# Side-chain replacements in a minibinder for UPF0291 protein FAM23169_02469

The target is UPF0291 protein FAM23169_02469 from Lactobacillaceae.

Target sequence: MNEQEKKELQSKISDDVFKELIPRINELAHKAKEEGLTELEKLEQAKLRKKYVAHFRENFKKQIEMMKVYDKNGHEVTPDKVKEVQRHKGLRDD

Starting binder sequence: SPEYDTITVTIDGQEFIIVAPKEYSKPPQIAELIGEIAEENGFDPNLEAEIEEKIEEVLEEKLEEIFDVSDDAQLDAILEELSTIPGVTVTRNN

The predicted pose of the binder on its target:
């Protein structure tokens, strides 16, 4: 591995977990469509996708800031967990 | 408005309307919000578990690429899978 490849890898490791997972998940998805995956690559793909979902759920609150939920009568019934995130970020004043 | 997604969720006869700006309405976020709606509204625990399991299945098994797939196509696929649960109907109104 040359020095430039090392620096690029280290940047990915030092960043968000998603930045580490997503490039390889997408690479395996592309390879599966073009040539197919080995059995080891299929296992790796499954493992990485499960890691992605687990980490996504830990960080879900960062991603729902601008969503609202209403009932059929037009009353807001946005879940309390979502409202609390919105209040903490200054997106709600109620 | 063409800047927003409007998604109607009916769970066990109760209707909810999600309103989210298109720039913040990614398929995993919409799916997780549906799970929060189900949890907060006191539905049967078996129905809540079925919804959660289907969300996890779609996120782990039905996403082909996380960053390069059209948000609209992925969202529609997730909503179709959620609608396979008896008592659950999810439609996008844009």
């Amino acid at each position: 591995m040359n020095e430039q490849e090392k620096k690029e890898l280290q940047s990915k490791i030092s960043d968000d977990v998603f930045k580490e997972l997503i490039p390889r998940i997408n690479e395996l998805a592309h390879k599966a469509k073009e040539e197919g995956l080995t059995e080891l690559e299929k296992l790796e793909q499954a493992k990485l996708r499960k890691k992605y979902v687990a980490h996504f759920r830990e960080n879900f609150k960062k991603q729902i800031e601008m969503m609202k939920v209403y009932d059929k009568n037009g009353h807001e019934v946005t879940p309390d967990k979502v409202k609390e995130v919105q209040r903490h970020k200054g997106l709600r004043d109620d | 408005s063409p800047e927003y997604d409007t998604i109607t969720v009916t769970i066990d006869g109760q209707e909810f309307i999600i309103v989210a700006p298109k720039e913040y309405s990614k398929p995993p976020q919409i799916a997780e919000l549906i799970g929060e709606i189900a949890e907060e509204n006191g539905f049967d625990p078996n129905l809540e578990a079925e919804i959660e399991e289907k969300i996890e299945e779609v996120l782990e098994e039905k996403l082909e690429e996380i960053f390069d797939v059209s948000d609209d196509a992925q969202l529609d696929a997730i909503l179709e899978e959620l609608s396979t649960i008896p008592g659950v109907t999810v439609t996008r109104n844009n």

All structures and effects on binding here are computed predictions, not measurements.

## Round 1: Q29->N

Given Q29->N, the binder will likely bind the target better. In binder helix 1, glutamine lies against target F56 and Q63 and hydrogen-bonds to Q63. The shorter asparagine rests on target Q63 and M67, while binder Y24 also reaches Q63. A closer fit may outweigh the lost hydrogen bond. This variant becomes the parent sequence, on which further replacements are made.

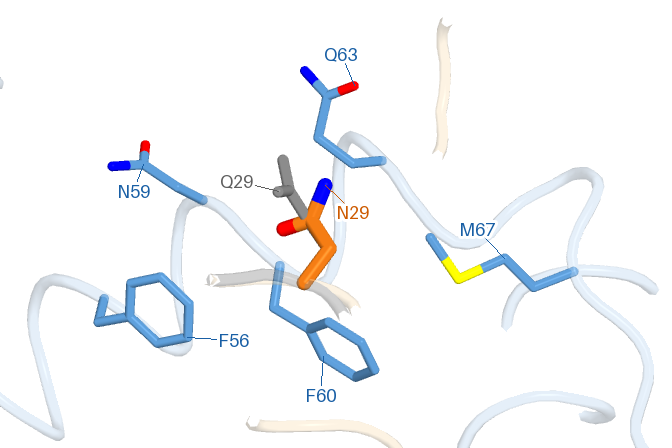
Q29->N near target F56, Q63 and M67, with the old binder overlaid on the new pose, the old side chain gray, the new one orange and target residues blue. Throughout, dashed lines are the polar contacts of just the one model drawn; the description keeps to bonds found in a majority of the models.

## Round 2: P28->A, N29->Q, E32->K

In silico, affinity improves with P28->A, N29->Q and E32->K, all in helix 1. The binder shifts its pose. Position 28 extends its packing from target F56 to N59 and F60, while the restored Q29 only grazes the surface. Position 32 gives up a salt bridge to target R57 and lies along F60, K62 and I64, a surface suited to lysine's long hydrocarbon stem. No single replacement can be credited, and all three enter the parent sequence.

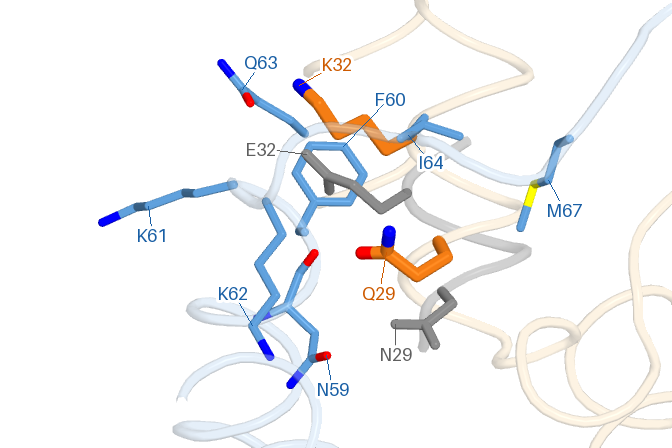
N29->Q and E32->K near target F60, K62, Q63 and I64, with the old binder overlaid on the new pose.

## Round 3: E40->R

With E40->R, engagement with the target likely fades sharply. Binder E40, in helix 1, rests against target P79 and D80 despite sharing D80's negative charge. Arginine looks complementary on paper, yet the variant cannot be placed reliably on the target, so its contacts offer no explanation. E40 stays.

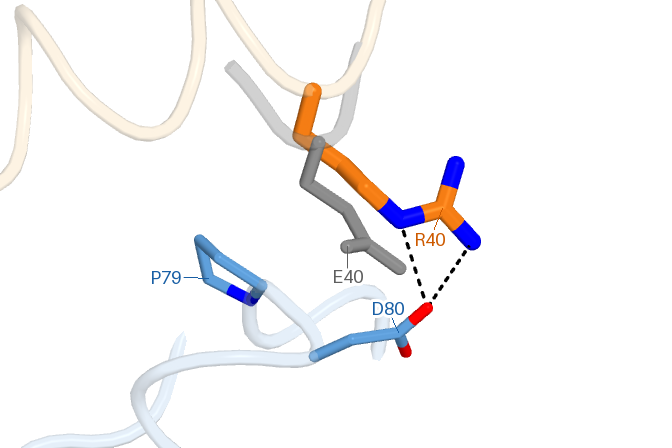
E40->R beside target P79 and D80.

## Round 4: L63->Y, Q74->H

Against the parent sequence, L63->Y with Q74->H likely loses heavily on binding. Beforehand, L63 in helix 2 only brushes target R49, and Q74 in helix 3 has no stable partner. Afterward, no dependable complex is predicted. Tyrosine may be too bulky here, but histidine's effect cannot be separated from it. Neither is kept.

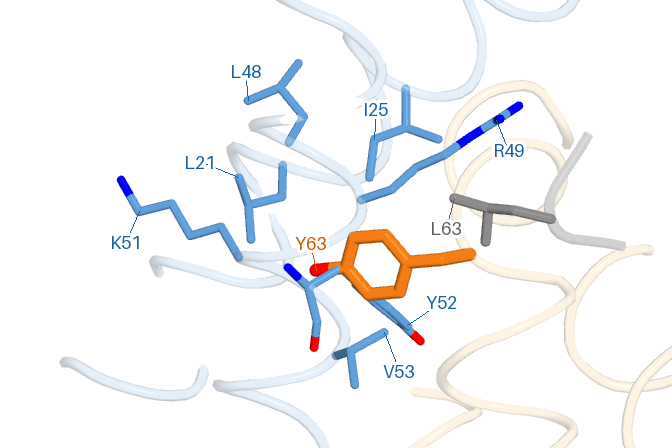
L63->Y near target R49, Y52 and V53, with the variant overlaid on the earlier pose.

## Round 5: I51->G, F67->Y, D68->Y

If I51->G, F67->Y and D68->Y were made, predicted binding would be essentially untouched. Position 51 in helix 2 has no lasting target contact in either form. In the following loop, Y67 packs against target N26 and forms a backbone hydrogen bond to it, but binder V69 loses its own bond there, and position 68 loses its faint contacts. These changes may cancel. The parent sequence stands.

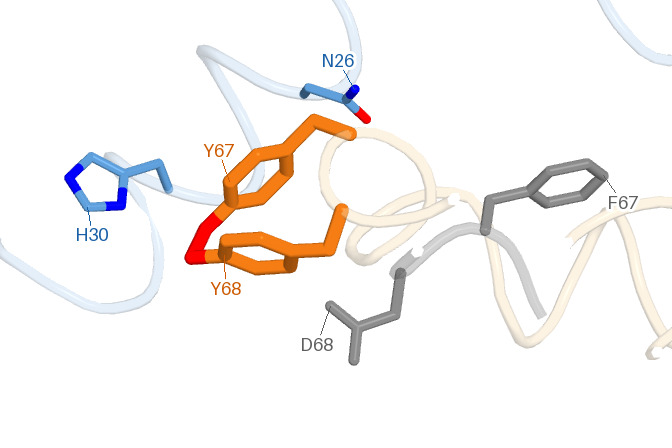
F67->Y and D68->Y near target N26 and H30, with the old binder overlaid on the new pose.

## Round 6: S25->M, L59->V

Given S25->M and L59->V, the binder is expected to bind better. Loop position 25, previously without a partner, now grazes target M67. In helix 2, valine retains leucine's packing against target V53 and F56. Binder L63 also reaches F56, while Q29 and K32 gain hydrogen bonds to the target backbone at Q63 and F60. The smaller valine may let its neighbors settle closer, though methionine could contribute too. Both are carried forward.

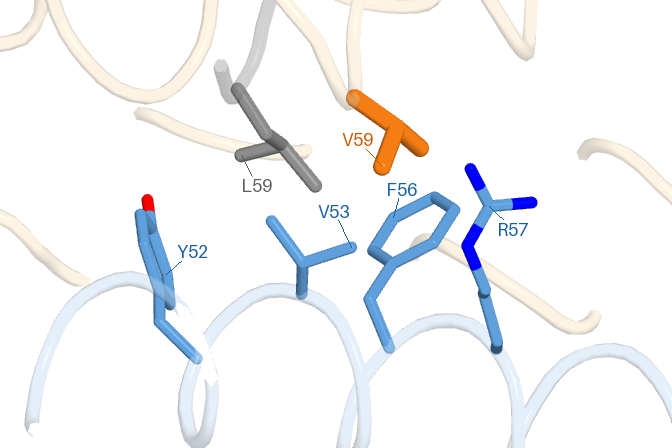
L59->V among target Y52, V53, F56 and R57.

## Round 7: I55->V, F67->W, D68->R

Computed affinity declines with I55->V, F67->W and D68->R. Position 55 in helix 2 moves from target F60 to F56. The larger ring at 67 leaves target A29, H30 and K33 for I25, N26 and Y52, and arginine loses the hydrogen bond that D68 makes to target H30. The loop's new contacts may be a poor trade for its old ones. None of the three is kept.

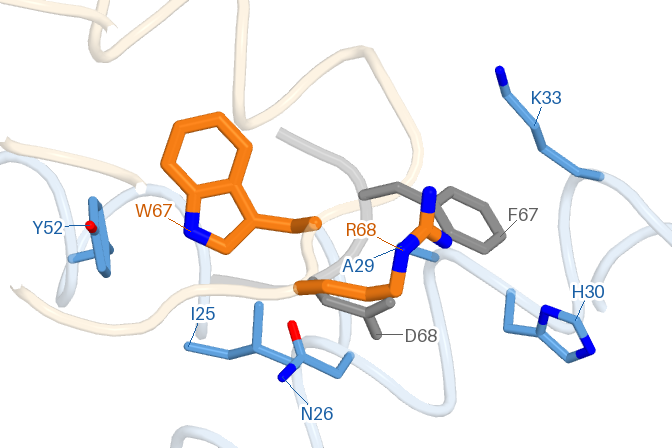
F67->W and D68->R near target I25, N26, H30, K33 and Y52.

## Round 8: I30->Q, E64->R

The I30->Q, E64->R variant's engagement is predicted to fade drastically. In the parent sequence, I30 in helix 1 touches target M67, and E64 in helix 2 touches target R49. The variant has no trustworthy bound structure. A polar amide against methionine or a positive charge beside arginine could each be responsible. Both are dropped.

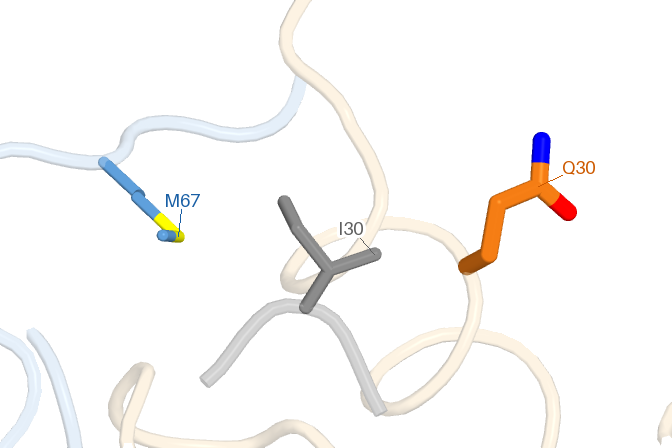
I30->Q beside target M67, with the variant overlaid on the earlier pose.

## Round 9: Y24->F, E40->D, E56->D

Against the parent sequence, the combination of Y24->F, E40->D and E56->D likely ties on binding. Loop residue F24 still meets target M66, suggesting that tyrosine's hydroxyl is dispensable. D40 preserves the contacts with target P79 and D80. The shorter D56 in helix 2 loses a salt bridge to target R57, perhaps offset by a new backbone hydrogen bond between binder V59 and that arginine. The parent sequence is retained.

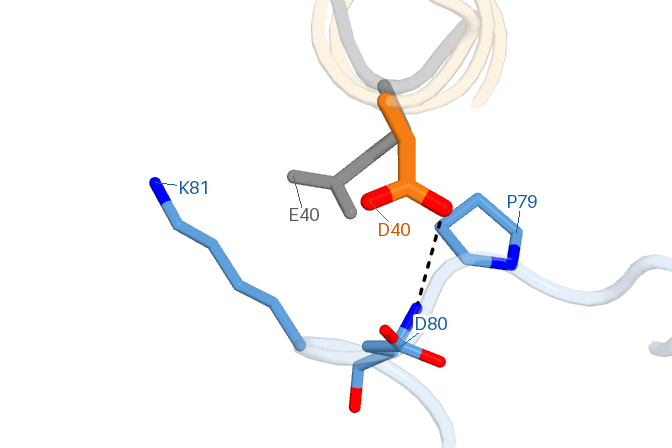
E40->D beside target P79, D80 and K81.

## Round 10: F67->D

If F67->D were made, modelled binding would be compromised. Phenylalanine spreads across target A29, H30 and K33, whereas aspartate reaches only K33, forming a salt bridge. An exposed ion pair competes with water, and this one apparently cannot repay the loss of the ring's packing. F67 stays.

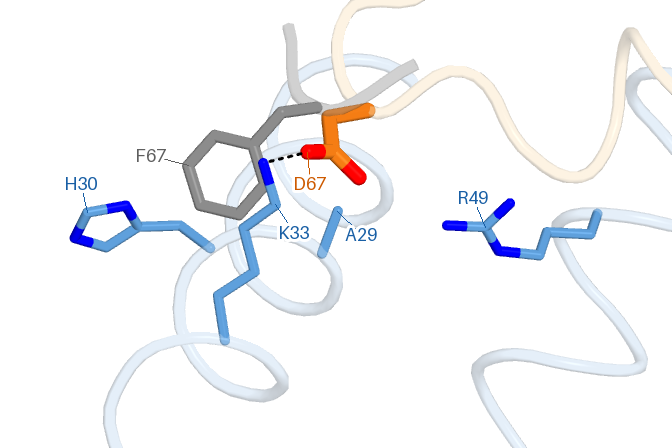
F67->D near target A29, H30 and K33.

## Round 11: I30->V

Given I30->V, the binder will likely bind no differently. Both branched hydrophobic side chains rest against target M67, and no other contact changes. Isoleucine's extra carbon seems to add little here. The parent sequence keeps I30.

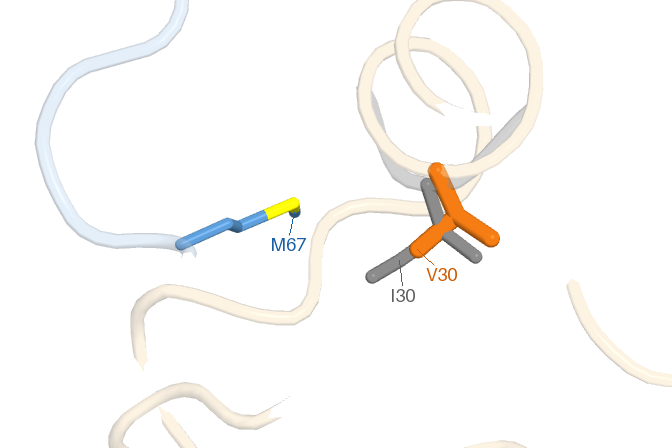
I30->V beside target M67.

## Round 12: E39->D, E56->A, E60->D

In silico, affinity falls with E39->D, E56->A and E60->D. Binder E39 in helix 1 forms a salt bridge with target K81, while E56 and E60 in helix 2 pair with target R57. All these bridges disappear: alanine has no charge, and aspartate presumably lacks the reach. How the cost divides among them is unknown. The variant is set aside.

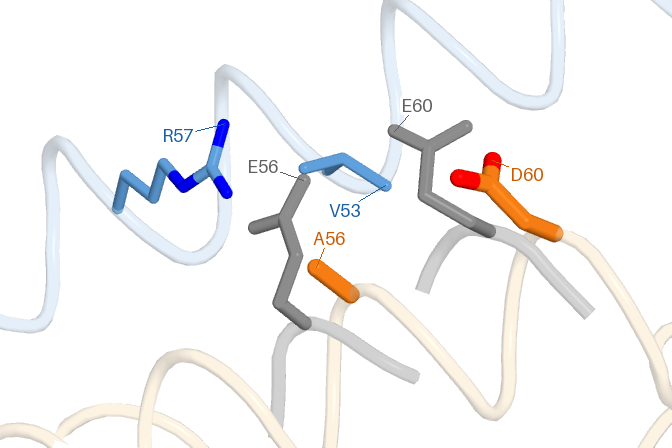
E60->D and E56->A near target V53 and R57, with the old binder overlaid on the new pose.

## Round 13: A20->I, I55->V

With A20->I and I55->V, predicted engagement remains steady. Position 20 in strand 2 still touches target M67, and position 55 still touches target F60. Both appear to accept nonpolar side chains of different sizes, which points to the loop replacements as the likelier problem in round 7. The parent sequence is unchanged.

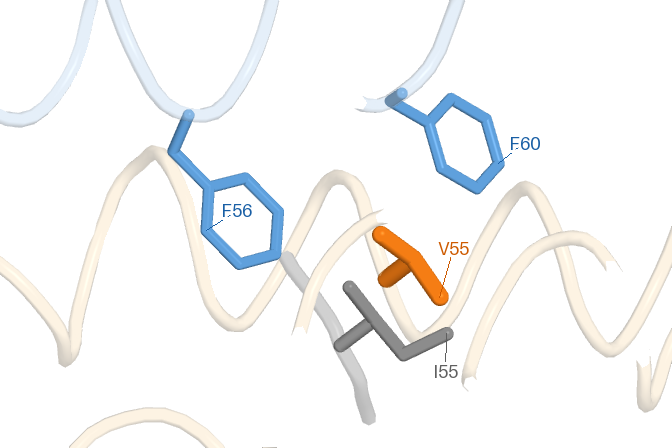
I55->V beside target F56 and F60.

## Round 14: L33->I, E60->P, L63->P

Against the parent sequence, the L33->I, E60->P, L63->P variant likely loses by a wide margin. Binder L33 in helix 1 nestles among target I64, M67, V69 and P79. E60 pairs with target R57, and L63 lies against target Y52 and F56. No reliable complex emerges for the variant. Proline cannot donate a backbone hydrogen bond, so two of them may disrupt helix 2, though reshaping position 33 could also hurt. None is carried forward.

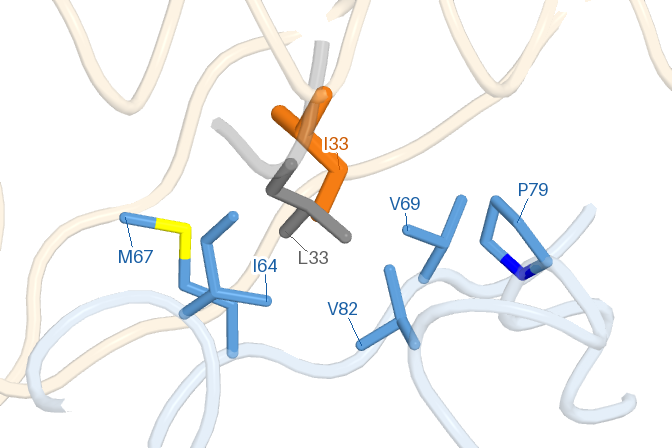
L33->I among target I64, M67, V69, P79 and V82.

## Round 15: Y24->M

If Y24->M were made, predicted binding would be severely compromised. Methionine still touches target M66, but binder L63 loses target F56, and D68 loses its hydrogen bond to target H30. The local contact does not explain so large a drop. Since phenylalanine is tolerated in round 9, a rigid aromatic ring may help position the binder. Y24 stays.

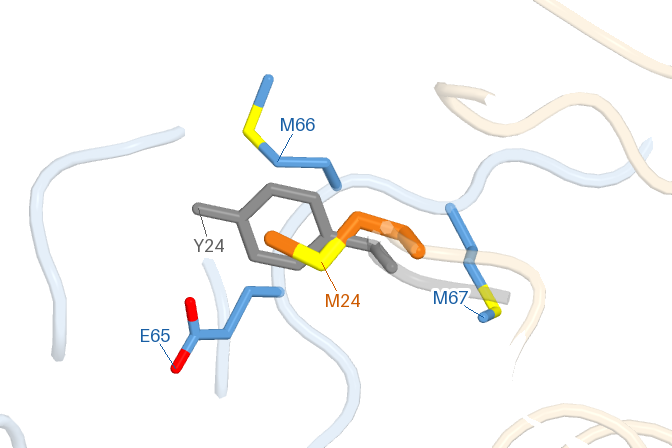
Y24->M beside target E65, M66 and M67.

## Round 16: I30->V, E48->K, E64->P

Given I30->V, E48->K and E64->P, the binder is expected to bind better. V30 still meets target M67, and this replacement is neutral alone in round 11. Position 48 in helix 2, previously without a partner, now puts a positive charge near target K81, hardly an obvious benefit. P64 keeps glutamate's packing against target R49 and adds a backbone hydrogen bond to it and contact with Y52. Binder E65 also gains a salt bridge to R49.

Near the helix end, proline may shape the backbone favorably, although its effect is not isolated. All three enter the parent sequence.

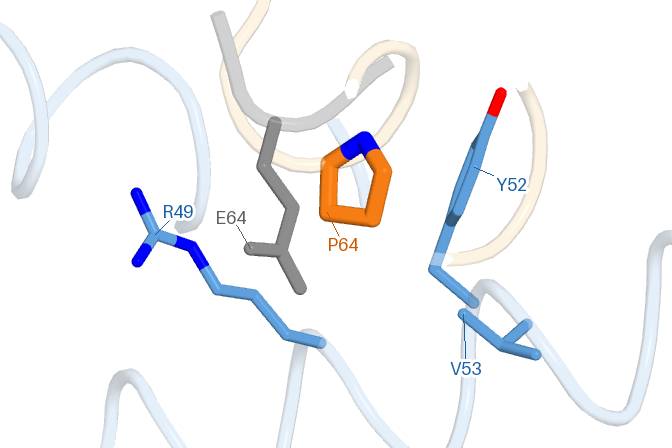
E64->P beside target R49, Y52 and V53.

## Round 17: V30->I, E60->W

Computed affinity declines steeply with V30->I and E60->W. Position 30 touches target M67 either way, and its earlier tolerance makes tryptophan the likelier cause. W60 trades the salt bridge to target R57 for packing against V53. Binder P64, D68 and D71 also lose hydrogen bonds to the target, suggesting that the bulky ring displaces the segment beyond it. Neither replacement is kept.

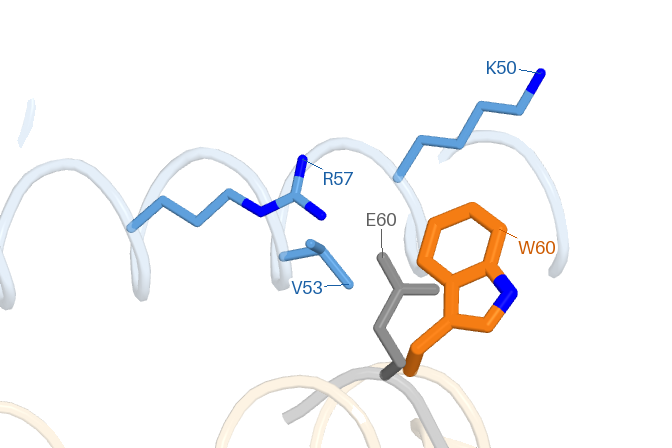
E60->W near target K50, V53 and R57.

## Round 18: A20->V, V59->L, V69->S

With A20->V, V59->L and V69->S, modelled engagement fades greatly. Position 20 keeps its contact with target M67. Leucine at 59 additionally reaches target R57, but binder L63 loses target F56, reversing a gain from round 6. Binder V69 packs against target I22 and N26 and makes a backbone hydrogen bond to N26, whereas serine merely brushes N26. Crowding at 59 and lost packing at 69 may both matter. The parent sequence stands.

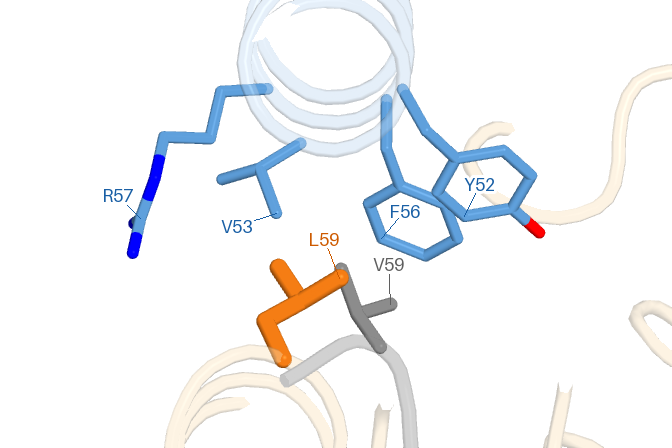
V59->L among target Y52, V53, F56 and R57.

## Round 19: Q29->I, A31->V, S70->Q

Against the parent sequence, the Q29->I, A31->V, S70->Q variant is predicted to lose badly on binding. Isoleucine packs against target F60, Q63 and M67 but cannot make glutamine's hydrogen bonds to the target backbone at N59 and K62. The pose shifts, and binder positions 28 and 31 in helix 1 both lose target F60. Loop position 70 gives up only faint contacts. Poor seating of helix 1 is a plausible cause, and the variant is discarded.

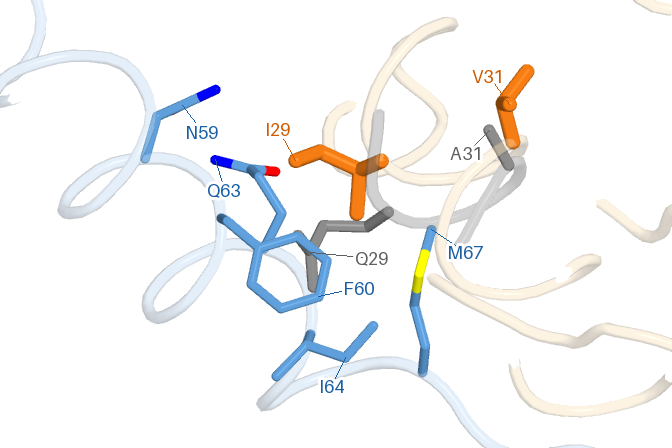
Q29->I and A31->V near target N59, F60, Q63 and M67, with the old binder overlaid on the new pose.

## What the target wants from a binder

The best design comes from round 16 and is predicted to bind far better than the start. It carries S25->M, P28->A, I30->V, E32->K, E48->K, L59->V and E64->P.

Final binder sequence: SPEYDTITVTIDGQEFIIVAPKEYMKPAQVAKLIGEIAEENGFDPNLKAEIEEKIEEVVEEKLPEIFDVSDDAQLDAILEELSTIPGVTVTRNN

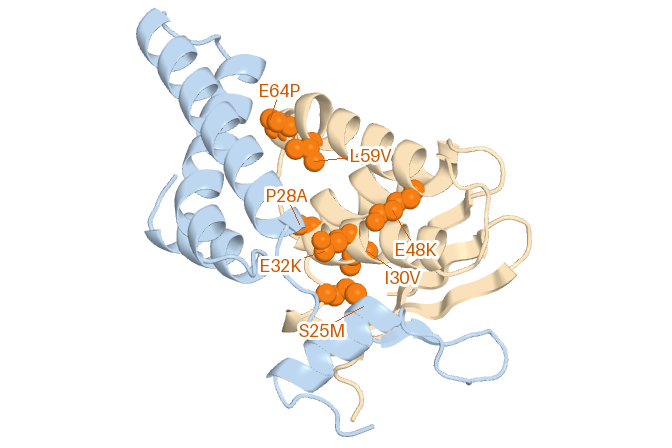
The final complex, with the target pale blue, the binder pale orange and side chains that differ from the start as orange spheres.

The predictions favor a binder that covers the target's hydrophobic surface with closely fitted side chains. Binder I17 and V19, never varied here, pair backbone to backbone with target Y70 and K68. An aromatic ring at 24 suits target M66, and valine or isoleucine at 30 suits target M67. Small residues at 28 and 31 and the stem of K32 fit against target F60. L33 fills the patch between target I64 and P79, and an amide side chain is favored at 29.

Along helix 2, the predictions favor valine at 59 and leucine at 63 against target Y52, V53 and F56, with P64 and E65 at target R49. Glutamates at 39 and 60 reach target K81 and R57, while 56 appears more forgiving. Position 40 accepts either acid despite nearby target D80. In the loop, phenylalanine or tyrosine at 67, aspartate at 68 and valine at 69 suit the target helix spanning I22 to K33.

The clearest replacements to avoid, each predicted to weaken binding alone, are arginine at 40, methionine at 24 and aspartate at 67. Evidence from combinations also argues against tryptophan at 60 or 67, tyrosine at 63, prolines at 60 and 63, polar residues at 30 or 69, and branched hydrophobic residues at 29 and 31.